Side-chain replacements in a minibinder for a bacterial protein adenylyltransferase

A phenylalanine at the end of a helix was the most distinctive residue of this site on the target, a bacterial protein adenylyltransferase. The starting design, a three-helix minibinder of 63 residues, surrounded its ring with hydrophobic side chains.

Target sequence: MNINDFVSGSYQKGYQYQYFLPNHINHTFDWTDGTINELLEGASLKLGELNSFSRFVPNIDMFIMMHIVKEAVDSSRIEGTQTNIDEVLIAEKDIAPEKRDDQQEVKNYIAAMNNAIEELNTLPLSNRLIKNTHKILLSSVRGEHKSPGEFRQSQNWIGGASLADAVFIPPAHHELPELLSDLELFLHNDDIKIPHLIRIAIAHYQFETIHPFLDGNGRIGRLLITLYFVSSGILAKPLLYLSDFLDKNKSLYYDNLTLVRSKNDLGQWLRFFLTGVIQTAENSVLTLEKIVDLKAAIEKEKILHLGKRTKIGHEFFDQLFTKPRVTIKDVQDMTGLSTKAANDLVQAFVDQNILIETTGYQRNRVFNFAEYLQMFY

Starting binder: MLSPDFADKYLEIFKKQMPKLKKKGVTEEQFKEVIKEDMRQRGLEPTGNLDENYKALMRHLFR

That residue was the target's Phe56. All structures and binding outcomes here were computed, and only experiments could confirm them. Each variant carried replacements in the binder and was compared with the reference, the best design up to that point.

1. With asparagine in place of Gln17 and histidine in place of Lys24, both in helix 1, the starting design was predicted to be outperformed. Gln17 had hydrogen-bonded to the backbone of target Glu49; Asn17 bonded to its side chain and lay against target Phe53. His24 stayed against target Val292 and exchanged lysine's salt bridge to target Asp293 for a hydrogen bond. Either replacement could have helped, and both were carried forward.

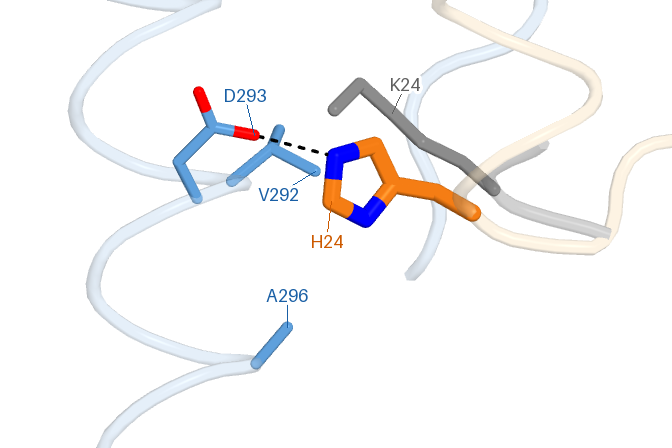
Histidine in place of Lys24 beside target Val292, Asp293 and Ala296, with the old side chain gray, the new one orange and target residues blue. In every panel, a dashed line is a polar contact in that particular model; some don't hold up in repeat predictions, and the text doesn't count them.

2. For tyrosine in place of Ile13 and leucine in place of Phe14, in helix 1, the computed verdict was strongly unfavorable. Tyr13 added hydrogen bonds to target Lys46 and Glu49, but Leu14 lost phenylalanine's contact with target Phe56, and binder Asn17 let go of target Glu49 and Phe53. Those losses probably outweighed the new bonds, and the reference stood.

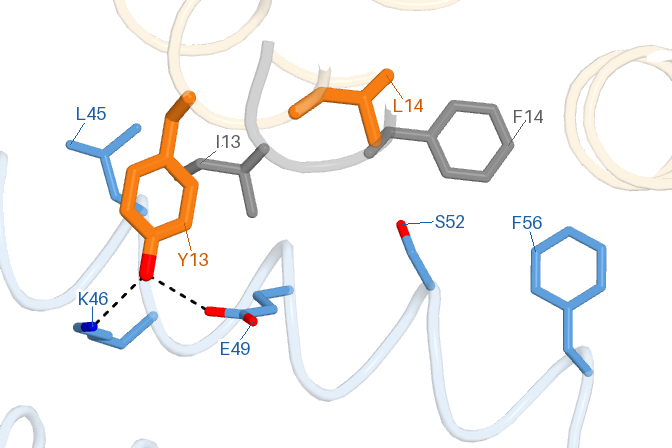
Tyrosine in place of Ile13 and leucine in place of Phe14, with target Lys46, Glu49 and Phe56.

3. Valine in place of Ile13, with tyrosine in place of Phe31 and threonine in place of Val34 in helix 2, had a negative predicted binding outlook. The shorter Val13 kept target Glu49 but lost target Leu45. Tyr31 and Thr34 still met target Phe56, though their hydroxyls may have suited that nonpolar setting poorly. None was kept.

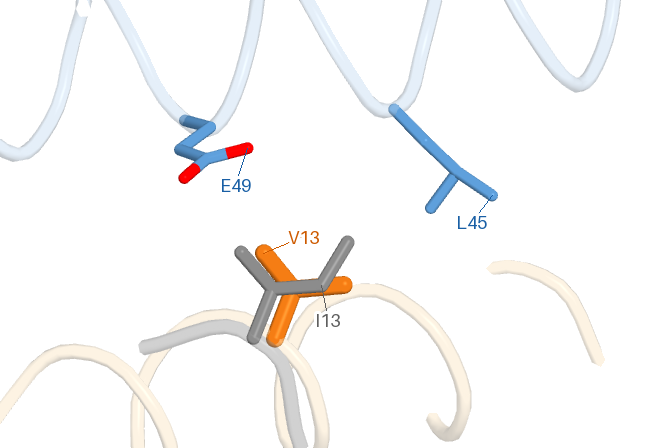
Valine in place of Ile13, with target Leu45 and Glu49.

4. Given glutamine in place of Arg42, threonine in place of Glu45 and glutamine in place of Met58, the variant was expected to outperform the reference. Arg42, in helix 2, had sat near target Arg55, so neutral glutamine plausibly relieved a repulsion. Binder Val34 also gained contact with that arginine. The binder's loop position 45 had no lasting target contact before or after, and position 58 in helix 3 remained marginal. All three were carried forward, their contributions unseparated.

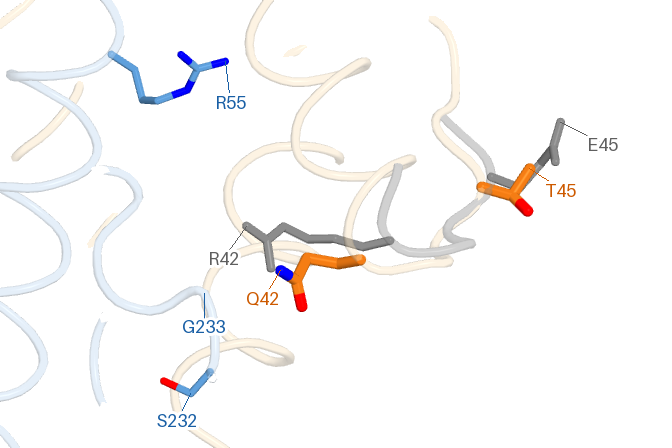
Glutamine in place of Arg42 and threonine in place of Glu45, with target Arg55, Ser232 and Gly233.

5. On lysine in place of His24 and glycine in place of the C-terminal Arg63, the modelled verdict was heavily unfavorable. Lys24 restored the salt bridge to target Asp293, but binder Asn17 and Ile35 came away from target Phe53 and Phe56, respectively. Gly63 lost arginine's glancing contact with target Ile194, Pro195 and His196. Either replacement could have been responsible, and both were dropped.

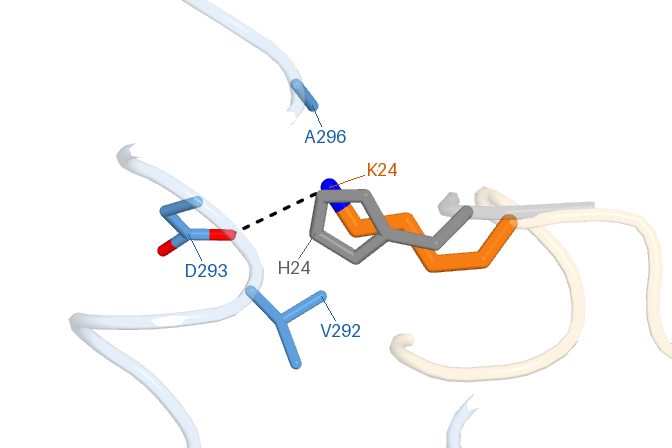
Lysine in place of His24, with target Val292, Asp293 and Ala296.

6. Aspartate in place of Val34 and leucine in place of Phe62 made the predicted outlook far worse, and neither was kept. Val34 had rested on target Arg55 and Phe56, and Phe62, in helix 3, on target Ser44, Leu47, Gly48 and Ile234. The variant could not be placed reliably on the target, so any cost of putting charge or a smaller side chain against those surfaces remained conjecture.

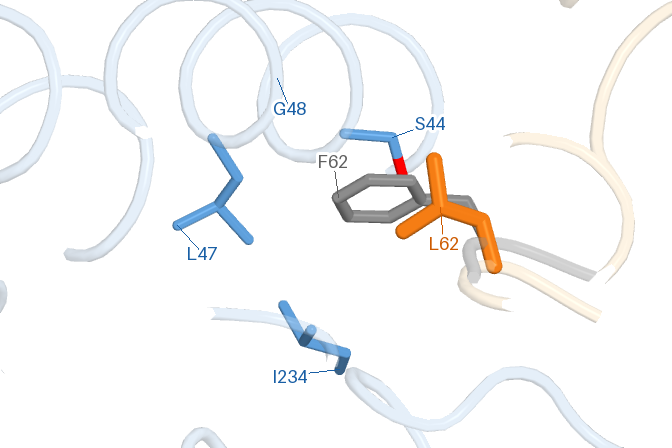
Leucine in place of Phe62, with target Ser44, Leu47, Gly48 and Ile234.

7. With tyrosine in place of Lys20 and phenylalanine in place of Val34, the reference was roughly matched in predicted binding. In helix 1, Tyr20 traded a salt bridge with target Glu289 for hydrogen bonds to that residue's backbone and to target Asp293, and also reached target Phe53. Phe34 kept valine's partners. Gains and losses may have cancelled, and the reference stayed.

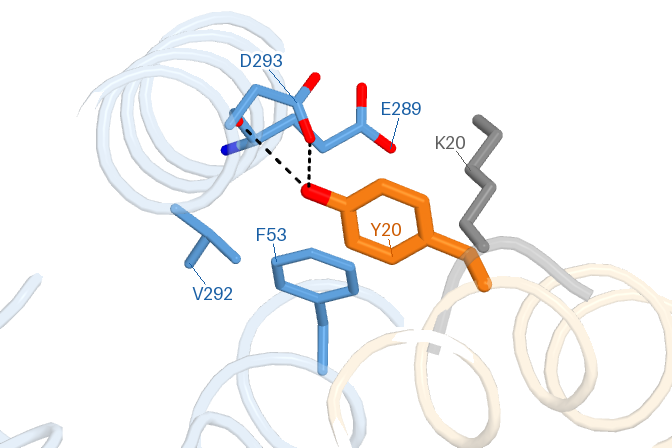
Tyrosine in place of Lys20, with target Phe53, Glu289 and Asp293.

8. For alanine in place of Tyr10, in helix 1, the computed verdict was strongly favorable. Tyrosine had lain across target Ser44, Leu45 and Gly48 and hydrogen-bonded to the serine's backbone, whereas alanine only grazed the leucine. Binder Leu61 also lost target Gly233. The contacts did not explain the gain, although the ring may have been crowded against the target helix. As the sole replacement, Ala10 earned the credit and was carried forward.

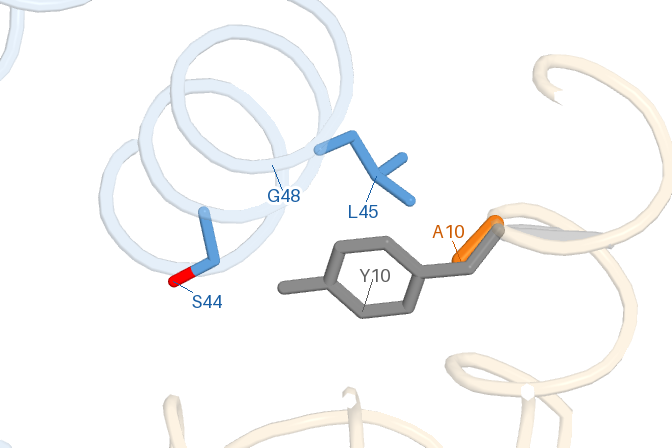
Alanine in place of Tyr10, with target Ser44, Leu45 and Gly48.

9. Valine in place of Leu21, serine in place of Gln30 and asparagine in place of Phe62 gave a negative predicted outlook. Val21 in helix 1 still touched target Phe53 and Phe56, and position 30 in helix 2 stayed peripheral. Asn62 hydrogen-bonded to target Ser44 but surrendered the ring's hydrophobic packing, the likeliest cost. The reference was unchanged.

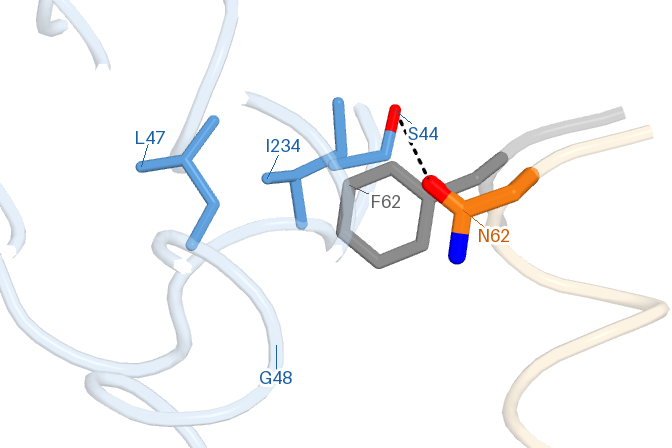
Asparagine in place of Phe62, with target Ser44, Leu47, Gly48 and Ile234.

10. Against isoleucine in place of Lys9, histidine in place of Val26 and tyrosine in place of Ile35, the reference remained the better predicted binder. Ile9 in helix 1 kept target Leu45 but forfeited the salt bridge to target Glu41. His26, in a loop, and Tyr35, in helix 2, added hydrogen bonds to the target's Phe56 backbone and Ser52, respectively. Their bulk may have disturbed neighbours, since binder Phe14 left target Phe56 and binder His24 lost its bond to target Asp293.

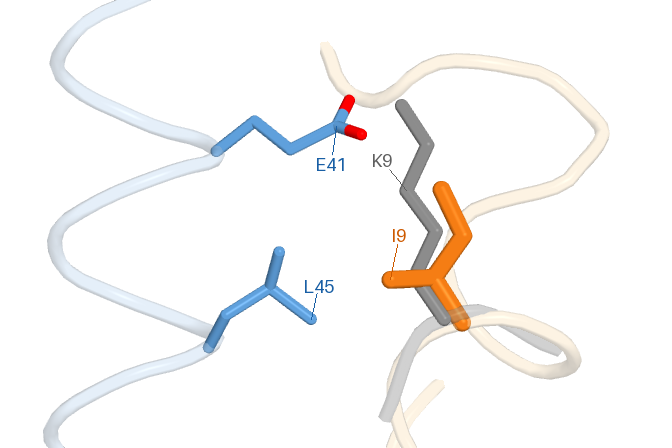
Isoleucine in place of Lys9, with target Glu41 and Leu45.

11. On alanine in place of both Met1 and Val26, the modelled verdict was neutral. Ala1 lost target Trp31 but kept the backbone hydrogen bond to target Asn37, while Ala26 retained only faint contact with target Phe56. Both original loop side chains therefore looked dispensable, though the reference kept them.

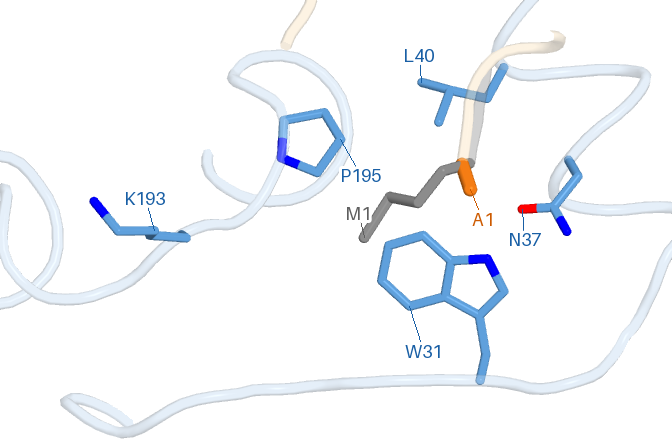
Alanine in place of Met1, with target Trp31, Asn37 and Pro195.

12. Asparagine in place of Leu2, in the N-terminal loop, left the predicted outlook about the same. Contact with target Glu41 survived and contact with target Leu40 went, suggesting that this hydrophobic pairing contributed little. Leu2 stayed.

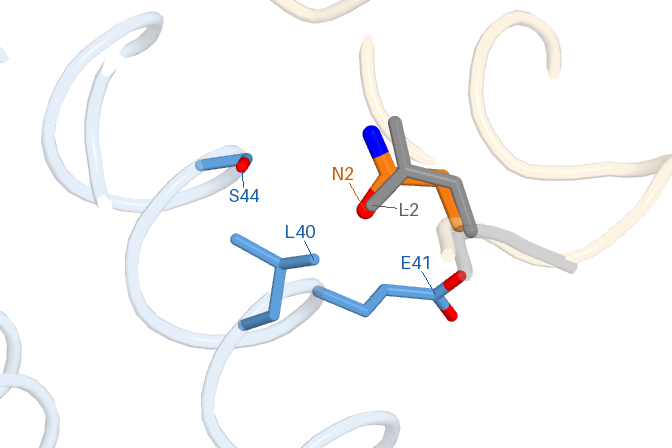
Asparagine in place of Leu2, with target Leu40, Glu41 and Ser44.

13. With glutamate in place of Phe6 and tyrosine in place of Phe62, the variant was expected to bind less well than the reference. Phe6 in helix 1 had covered target Glu41, Ser44 and Leu45; Glu6 kept only the glutamate, bringing like charges together. Tyr62 preserved the ring's packing and added a hydrogen bond to the backbone of target Ile234. Glu6 seemed the likelier liability, but neither was tested alone or kept.

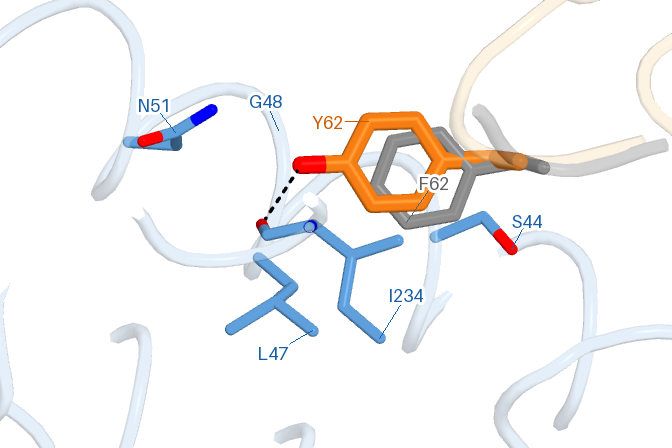
Tyrosine in place of Phe62, with target Ser44, Leu47, Gly48 and Ile234.

14. For arginine in place of His24 and lysine in place of Phe31, the computed verdict was unfavorable. Arg24 formed a salt bridge with target Asp293 and, as in variant 5, binder Asn17 and Ile35 lost their aromatic partners. Lys31 still reached target Phe56, but a flexible, charged chain was probably a poor substitute for a ring. Both were dropped.

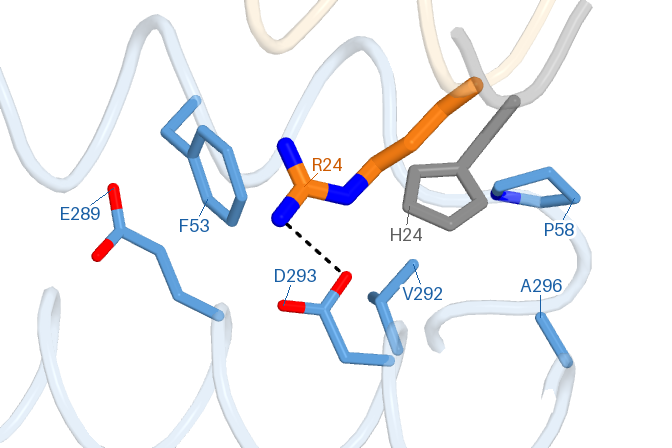
Arginine in place of His24, with target Phe53, Val292 and Asp293.

15. Methionine in place of Ile13, serine in place of Asn17 and arginine in place of Ile35 had a negative predicted outlook. Met13 kept isoleucine's partners and added target Lys46. Ser17, however, lost the hydrogen bond to target Glu49 and scarcely reached target Phe53, while Arg35 only brushed target Phe56. Looser packing on both rings was a plausible cause, and the reference stood.

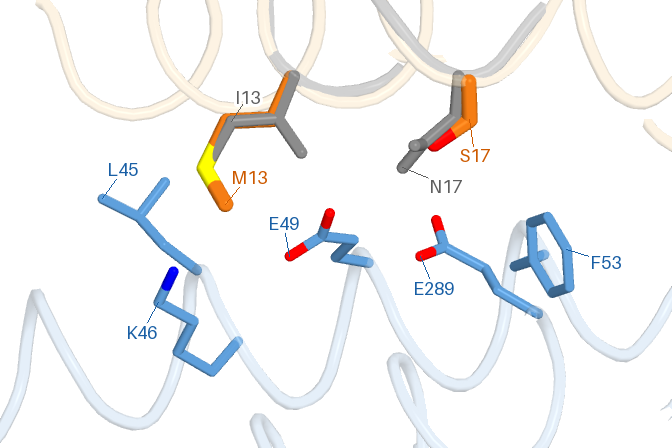
Methionine in place of Ile13 and serine in place of Asn17, with target Leu45, Lys46, Glu49 and Phe53.

The best design overall was variant 8, carrying Ala10, Asn17, His24, Gln42, Thr45 and Gln58. It was predicted to bind far better than the starting design, with a confidently modelled interface.

Final binder: MLSPDFADKALEIFKKNMPKLKKHGVTEEQFKEVIKEDMRQQGLTPTGNLDENYKALQRHLFR

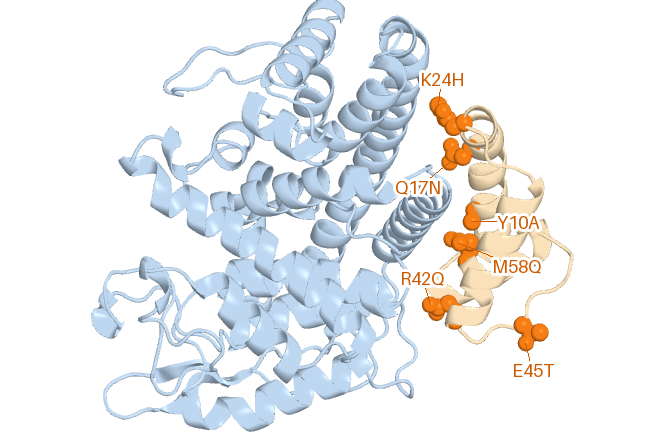
The final complex, with the target pale blue, the binder pale orange and side chains that differ from the start as orange spheres.

The predictions favored a hydrophobic cradle for target Phe56, built from binder Phe14, Leu21, Phe31, Val34 and Ile35, and an aromatic ring at binder position 62 against target Leu47, Gly48 and Ile234. The best design also kept binder Phe6 and Ile13 on target Leu45, and salt bridges from binder Lys9 and Asp38 to target Glu41 and Arg55, respectively. The clearest single preference was for alanine over tyrosine at binder position 10. Binder Asn17 and His24, hydrogen-bonded to target carboxylates, and neutral Gln42 were favored too, though only in combinations. The binder's first two side chains appeared tolerant of change. With the same caution about combined replacements, the predictions argued against polar or charged groups in the cradle, losing the ring at binder position 62, and an acid at binder position 6. Added hydrogen bonds did not reliably improve predicted binding.